Reading a nanobody interface on an IS1 family transposase

The surface this nanobody covers is a helical patch with adjoining loops, on an IS1 family transposase from Cyanophyceae. It mixes hydrophobic side chains with charged ones and exposed backbone. Every structure and every change in binding described here comes from a computational model, and none is measured.

The target, possibly one domain of the full protein: MKCPHCGSEQSQKNGHRRGKQNYRCKNCSRQFIETYVHRGYSDDTRQICTRMYHSGLTLREIEGLTGISHSTIYNWAKQEGLLPNVPKENLTSDDSDSG

The starting nanobody: QVQLQESGGGTVQPGGSLKLSCSAAPEIFTDNSSVGWFRQAPGQEREFVAGIRWGSGSTYYADSVKGRFTISRDNAMNAVYLQMNSVKAEDTAVYYCAAVRVPLSRYVEIAFDYWGQGTQVTVSS

The two are predicted to dock like this:
């Protein structure tokens, strides 16, 4: 298993985390899981959150339920075209001309 | 390995009521947990129905069920309930209980980590 931190292929099994094989890198001593989700979430997670938004939950309500930031959920909903009627009072800027 | 267990499904007439239950092992429902009900009809994608934040008791509902369904918790029984009132034909689905503990790491792959096996609700005249 290639270490995502330093690129070494020298690692050892170090138990399990959330049902996935955990490793410790022999080169840098950092830990990583068998399925390393670098800088992202799975498609299943994204779909669950966007389905919650489609069901009428606000971005902050979804954050409260999932622990995933409302800005991440916003970007997912935007990518799926679910944001055509975002309420203005829920935005941080009234004059979003800032283009 | 059954970590969440749904019960209470069955057949109910339009306009009727039904109560679903979800029980879990003690470590599943903690102050940092959220519990949700999802449903899936044949040929449809799974959709969110209702959720509750275990610690605070805050509740959340899909627009399609607001005013008709109520989610609640019982700390002593370590259970979550979905009271379904004024049911409609479109409520026919398999209902799943799901739970998530709030992630402490940026390596989050799944919003809901625990799922039940599902319980069938059929609304028919």
């Amino acid at each position: 298993m290639k270490c995502p931190h330093c690129g070494s292929e020298q690692s050892q099994k170090n138990g399990h985390r959330r049902g996935k094989q955990n490793y410790r890198c022999k080169n840098c001593s950092r830990q990583f899981i068998e399925t390393y989700v670098h800088r992202g979430y799975s498609d299943d997670t994204r779909q669950i959150c966007t389905r919650m938004y489609h069901s009428g939950l606000t971005l902050r309500e979804i954050e409260g339920l999932t622990g995933i930031s409302h800005s991440t959920i916003y970007n997912w909903a935007k990518q799926e075209g679910l944001l055509p009627n975002v309420p203005k009072e829920n935005l941080t800027s009234d004059d979003s001309d800032s283009g | 390995q059954v970590q969440l267990q749904e019960s209470g499904g069955g057949t109910v007439q339009p306009g009727g009521s039904l109560k679903l239950s979800c029980s879990a092992a003690p470590e599943i429902f903690t102050d940092n947990s959220s519990v949700g009900w999802f449903r899936q009809a044949p040929g449809q994608e799974r959709e969110f129905v209702a959720g509750i934040r275990w610690g605070s008791g805050s509740t959340y509902y899909a627009d399609s069920v607001k005013g008709r369904f109520t989610i609640s918790r019982d700390n002593a029984m370590n259970a979550v309930y979905l009271q379904m009132n004024s049911v409609k034909a479109e409520d026919t689905a398999v209902y799943y209980c799901a739970a998530v503990r709030v992630p402490l790491s940026r390596y989050v792959e799944i919003a809901f980590d625990y799922w039940g096996q599902g319980t069938q609700v059929t609304v028919s005249s």

Numbering runs sequentially along each chain and follows no antibody scheme. At the start, binder framework residues F38 and F48 together cover target I48, M52, L57 and L65. Binder E45 forms a salt bridge with target R51, and binder D63 makes a backbone hydrogen bond with target S55. The three binding loops, CDR1 to CDR3, add further contacts.

Each trial makes its substitutions in the binder and is compared with the baseline, the best design so far.

Trial 1. What happens when G51R puts a long, charged side chain into CDR2?

Prediction: Computed binding goes down sharply. G51 only grazes target L65, and with arginine the model cannot place the binder reliably. There is probably little room here beside the target's leucine. The baseline stays.

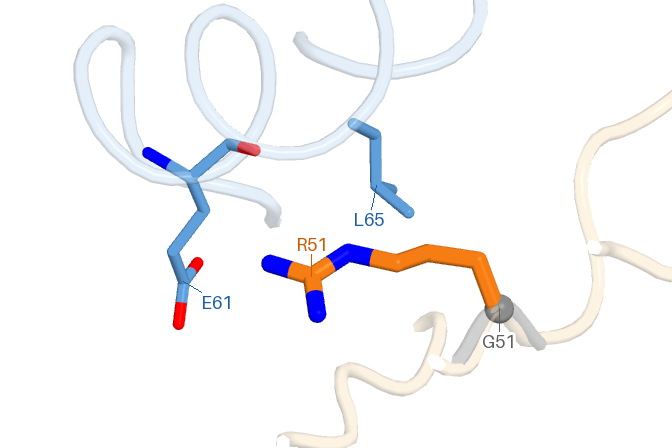
G51R laid onto the baseline pose near target E61 and L65, with the old side chain gray, the new one orange and target residues blue. Here and below, any dashes link polar atoms that lie close in one sampled model; the description keeps to bonds found in a majority of the models.

Trial 2. What does V108W, a much larger hydrophobic residue in CDR3, do?

Prediction: Predicted binding is essentially unchanged. Neither valine nor tryptophan keeps steady contact with the target, so the extra surface seems to go unused. V108 stays.

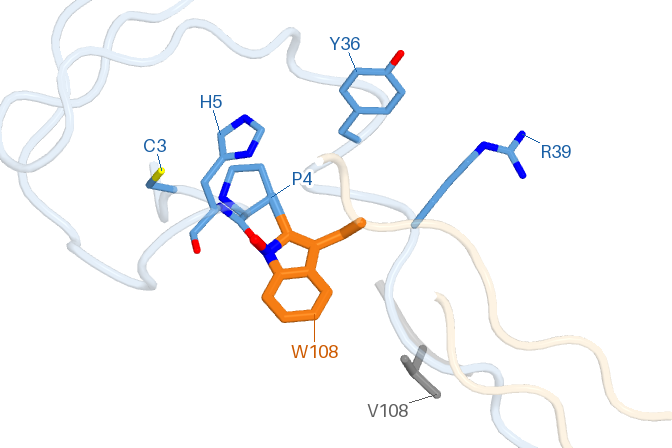
V108W near target P4, Y36 and R39, with the old binder laid onto the new pose.

Trial 3. How does the design respond to Y60T in CDR2?

Prediction: It underperforms badly in silico. The tyrosine lies against target E61 and L65, whereas the threonine variant has no dependable pose. A short, branched side chain probably cannot cover what the ring does. Y60 stays.

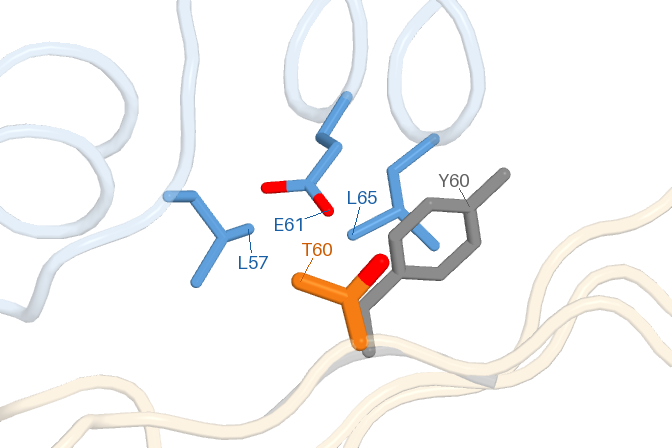
Y60T laid onto the baseline pose near target L57, E61 and L65.

Trial 4. What follows from placing tryptophans in CDR3 with L104W and Y107W?

Prediction: The variant is predicted to bind far more weakly. L104 has no lasting contact, and Y107 rests on target Y36 and V37. With both enlarged, the binder's placement becomes uncertain. The bulk may disturb the loop, but neither substitution can be singled out, and both are dropped.

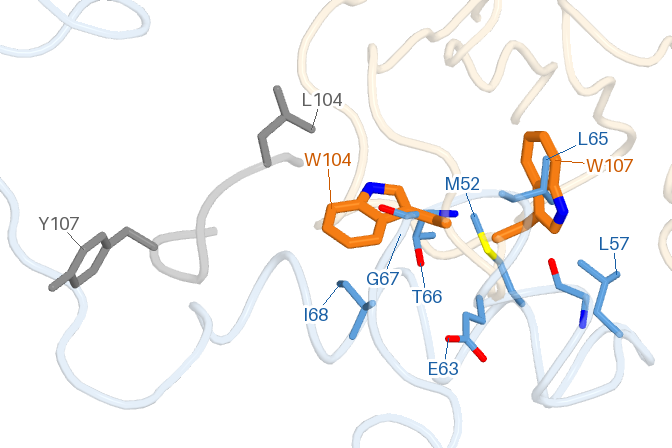
L104W and Y107W laid onto the baseline pose, with target M52, L57, L65 and I68 among the residues drawn.

Trial 5. What is the effect of making a CDR3 residue polar with I110Q?

Prediction: Predicted binding is reduced. I110 just brushes target T45, and glutamine leaves the pose in doubt. So faint a contact hardly explains the loss, though isoleucine may help shape the loop. I110 stays.

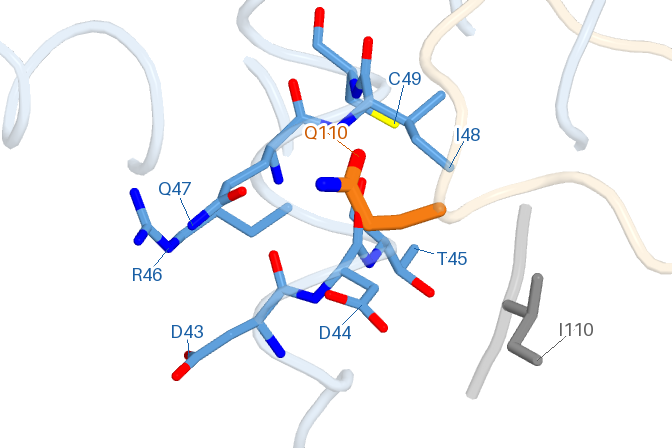
I110Q laid onto the baseline pose near target D44, T45 and I48.

Trial 6. How do L104Y and V108N fare together in CDR3?

Prediction: Computed binding holds about level. Neither original residue has a steady contact, nor does Y104, and N108 only skims target P4. The pose shifts, bringing binder F48 onto target S55 and binder V100 onto target I48. A hydrogen bond to the target G64 backbone passes from binder R53 to Y60, while binder F38 leaves target M52 and binder Y107 leaves target Y36. Gains and losses appear to cancel, and the baseline stays.

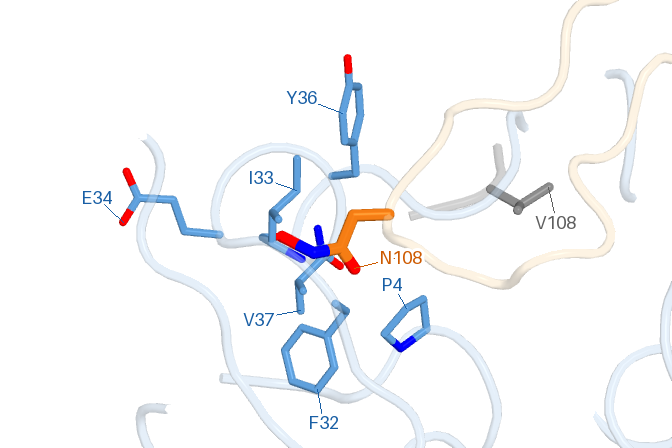
V108N near target P4, Y36 and V37, with the old binder laid onto the new pose.

Trial 7. What comes of exchanging serine for isoleucine in CDR1 with S34I?

Prediction: The variant underperforms in silico. S34 touches target L65 and hydrogen bonds to its backbone, but with isoleucine no pose is reliable. Isoleucine lacks the hydroxyl and branches close to its own backbone, which may crowd this spot. S34 stays.

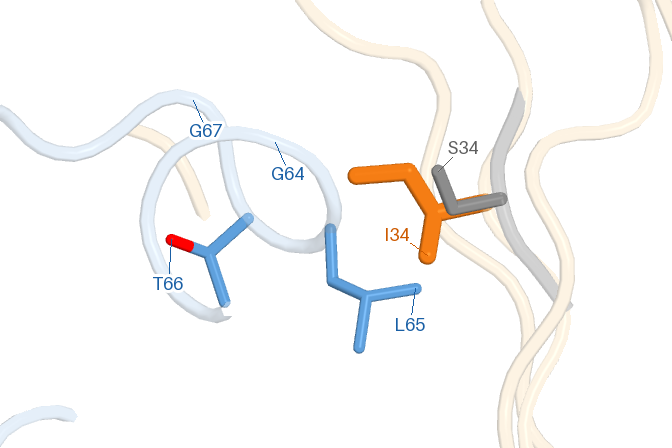
S34I laid onto the baseline pose near target G64, L65 and T66.

Trial 8. What if Y107F and D113G remove a hydroxyl and a charge from CDR3?

Prediction: Predicted binding is about the same. F107 gives up the tyrosine's contacts with target Y36 and V37. D113 has no steady partner, and G113 lightly touches target I48 and R51. The binder adopts a different pose, so this says little about either substitution alone. Neither is kept.

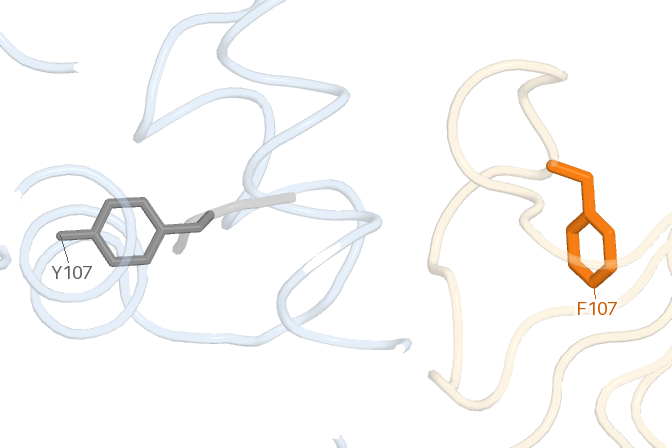
Y107F with the old binder laid onto the new pose and no target residue close enough to draw.

Trial 9. How does Y107F in CDR3 behave alongside G51D in CDR2?

Prediction: Computed binding falls steeply. G51 grazes target L65 and Y107 meets target Y36 and V37, but the variant cannot be placed with confidence. Trials 1 and 8 make a charged side chain at position 51 the likelier cause, although this pair does not isolate it. Both are dropped.

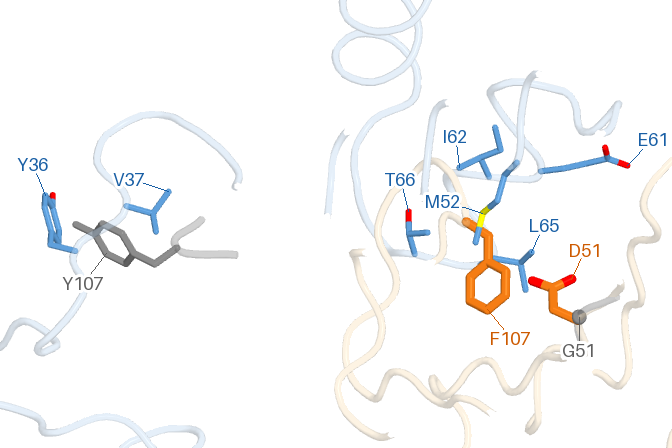
Y107F and G51D laid onto the baseline pose, with target Y36, V37, M52 and L65 among the residues drawn.

Trial 10. What do S34M in CDR1 and Y60H in CDR2 do together?

Prediction: The pair outperforms the baseline in silico. M34 gives up serine's hydrogen bond but reaches target M52 and T66 as well as L65. H60 keeps the tyrosine's contacts with target E61 and L65 and adds L57. A flexible methionine and a compact ring plausibly suit this largely hydrophobic patch, though the credit cannot be divided.

The pose also shifts. Binder R53 now lies against target L65 and bonds to its backbone instead of that of G64. Binder F48 trades target L65 for S55, and binder F38 loses target M52. Both substitutions enter the baseline.

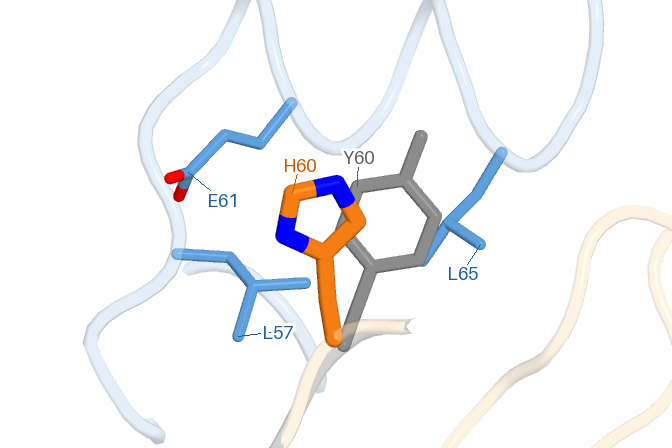
Y60H near target L57, E61 and L65, with the old binder laid onto the new pose.

Trial 11. What does an acidic side chain in CDR3, Y107E, change?

Prediction: Computed binding hardly moves. In this baseline, Y107 touches target M1 and makes a backbone hydrogen bond with target H38. E107 only brushes target Y36, V37 and H38, and binder V102 loses target I68. These contacts seem to contribute little overall. Y107 stays.

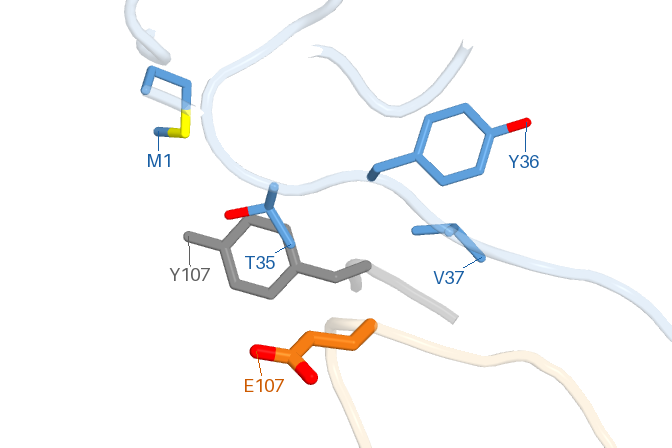
Y107E near target M1, T35, Y36 and V37.

Trial 12. What happens when L104V shortens a CDR3 side chain?

Prediction: The variant performs much like the baseline in silico. Neither leucine nor valine engages the target steadily, so there is little to gain or lose. L104 stays.

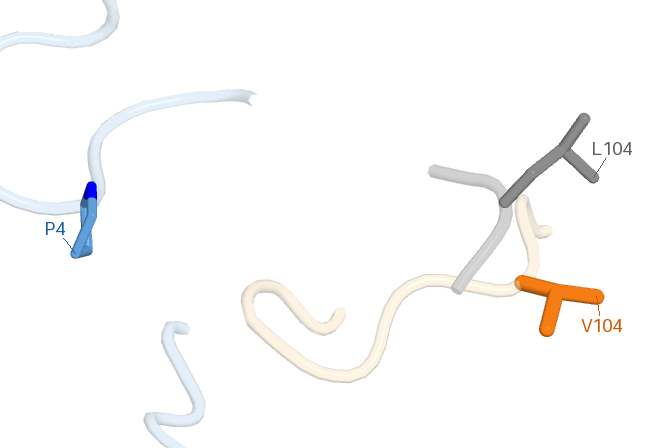
L104V near target P4.

Trial 13. How does R53N, a shorter and neutral residue in CDR2, compare?

Prediction: It is predicted to bind more weakly. Arginine hydrogen bonds to the backbone of target L65 and T66. Asparagine bonds to that of G64 and L65, and both residues lean on L65. Arginine's reach and positive charge may better suit the end of this helix, where backbone carbonyls tend to be exposed. R53 stays.

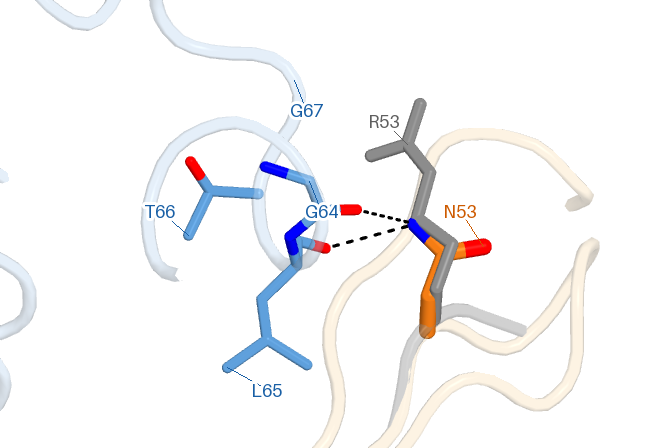
R53N near target G64, L65, T66 and G67.

Trial 14. What results from turning an acid into an amide in CDR3 with D113N?

Prediction: Predicted binding is improved. In this baseline, D113 hydrogen bonds to target S42 and T45 but sits near the negative charge of target D44. N113 bonds to D44 and T45 and rests against T45. Binder W115 also gains a hydrogen bond to target D44, while binder E109 loses contact with target V37. Replacing repulsion with a hydrogen bond donor of similar size probably explains the gain. D113N joins the baseline.

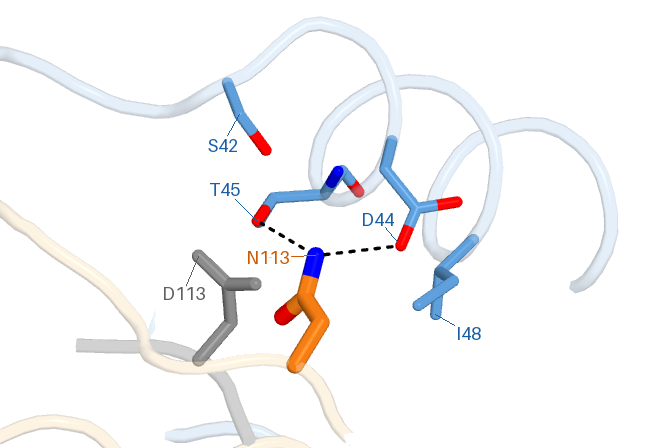
D113N near target S42, D44, T45 and I48.

Trial 15. What about a neutral, polar side chain in CDR2, with G51N?

Prediction: The variant underperforms by a wide margin in silico. The glycine's faint contact with target L65 gives way to an unreliable pose. Since asparagine is uncharged, lack of room fits the results at this position better than charge does. G51 stays.

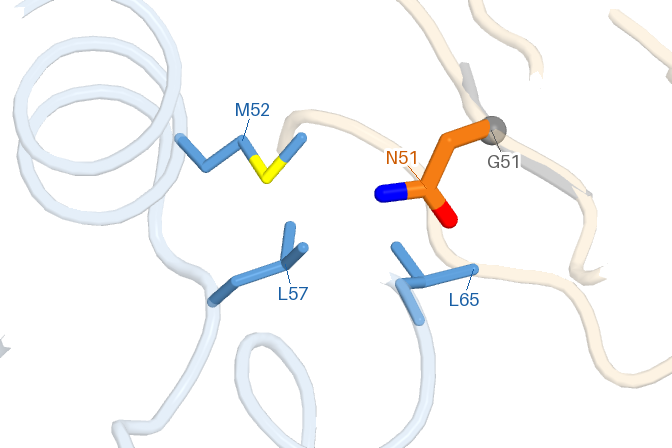
G51N laid onto the baseline pose near target M52, L57 and L65.

Trial 16. What does removing a positive charge from CDR3 with R106V do?

Prediction: Predicted binding is effectively unchanged. Neither side chain has a lasting partner on the target, so the charge appears incidental to the interface. R106 stays.

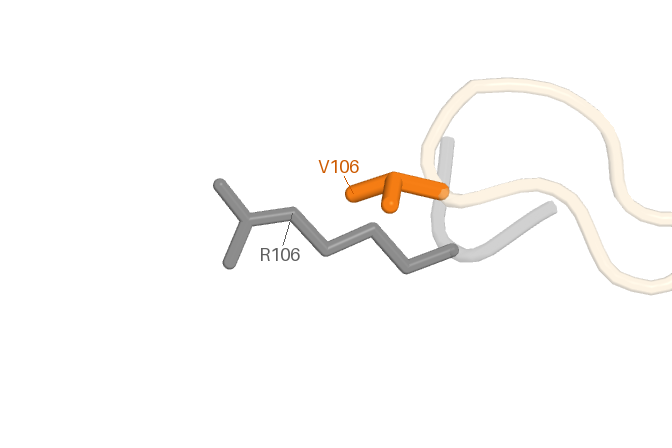
R106V, with no target residue close enough to draw.

Trial 17. What follows when M34I swaps one hydrophobic residue for another in CDR1?

Prediction: Computed binding goes down a long way. Methionine nestles against target M52, L65 and T66, while isoleucine again leaves the placement uncertain. Serine and methionine are both unbranched, so shape probably matters here beyond hydrophobicity. M34 stays.

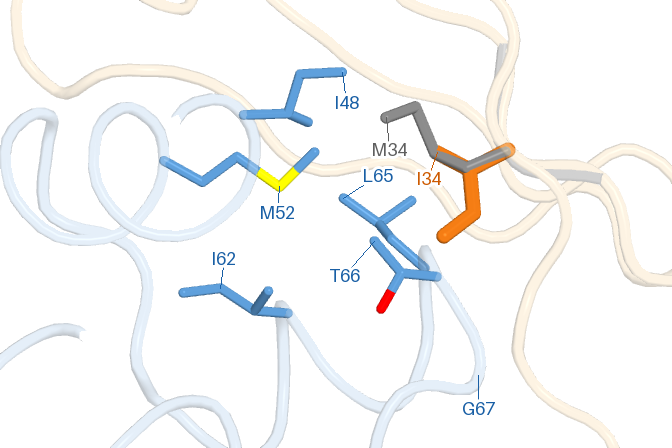
M34I laid onto the baseline pose near target M52, L65 and T66.

Trial 18. How does an aromatic ring fare in CDR2, with R53F?

Prediction: The variant is predicted to bind much more weakly. Phenylalanine cannot donate arginine's hydrogen bonds to the backbone of target L65 and T66, and no trustworthy pose emerges. The milder loss with asparagine suggests that a donor matters here. R53 stays.

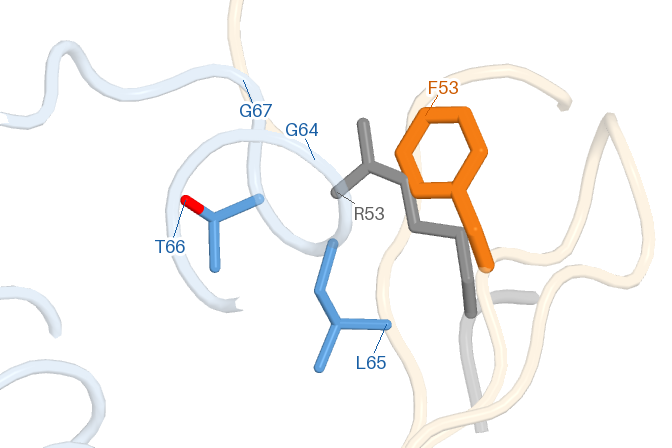
R53F near target G64, L65, T66 and G67.

Trial 19. What does adding a methyl group in CDR2 with S58T do?

Prediction: Computed binding goes up. Serine and threonine alike only graze target L65, so the contacts do not explain the gain. S58T is carried forward.

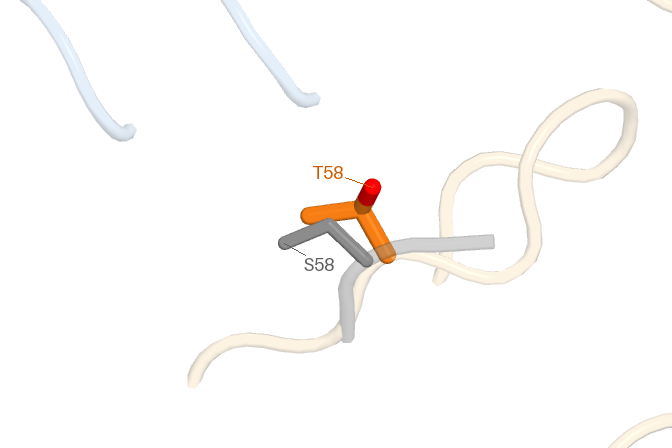
S58T, with no target residue close enough to draw.

The best design overall carries S34M, S58T, Y60H and D113N. It has a confidently modelled interface and is predicted to bind far more tightly than the start.

Its sequence: QVQLQESGGGTVQPGGSLKLSCSAAPEIFTDNSMVGWFRQAPGQEREFVAGIRWGSGTTHYADSVKGRFTISRDNAMNAVYLQMNSVKAEDTAVYYCAAVRVPLSRYVEIAFNYWGQGTQVTVSS

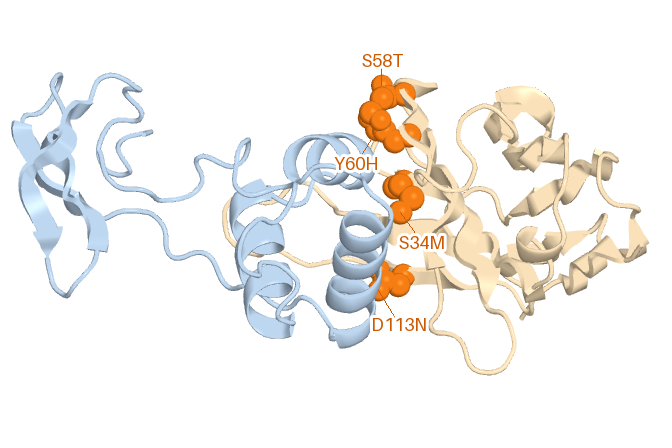
The whole final complex, with the target pale blue, the binder pale orange and the side chains that differ from the start as orange spheres.

The predictions favor a binder that fits closely around target L65 and the hydrophobic patch of I48, M52 and L57. On the binder, that means an unbranched side chain at 34 and a ring at 60, with methionine and histidine the best pair tried. They also favor glycine at 51, arginine at 53 to bond with the target backbone, and threonine at 58 for reasons that remain unclear. Binder F38, E45, F48 and D63 provide framework contacts at both start and finish, though no trial tests them.

Beside target D44 and T45, the predictions favor a neutral hydrogen bond donor at binder position 113, and isoleucine over glutamine at 110. Binder E109, also untested, makes backbone hydrogen bonds with target H38 and G40 and a salt bridge with target R39. Binder positions 104, 106, 107 and 108 accept several substitutions without a predicted gain.

The predictions weigh against added bulk at binder position 51, isoleucine at 34, threonine at 60, asparagine or especially phenylalanine at 53, tryptophans at both 104 and 107, and a negative charge next to target D44.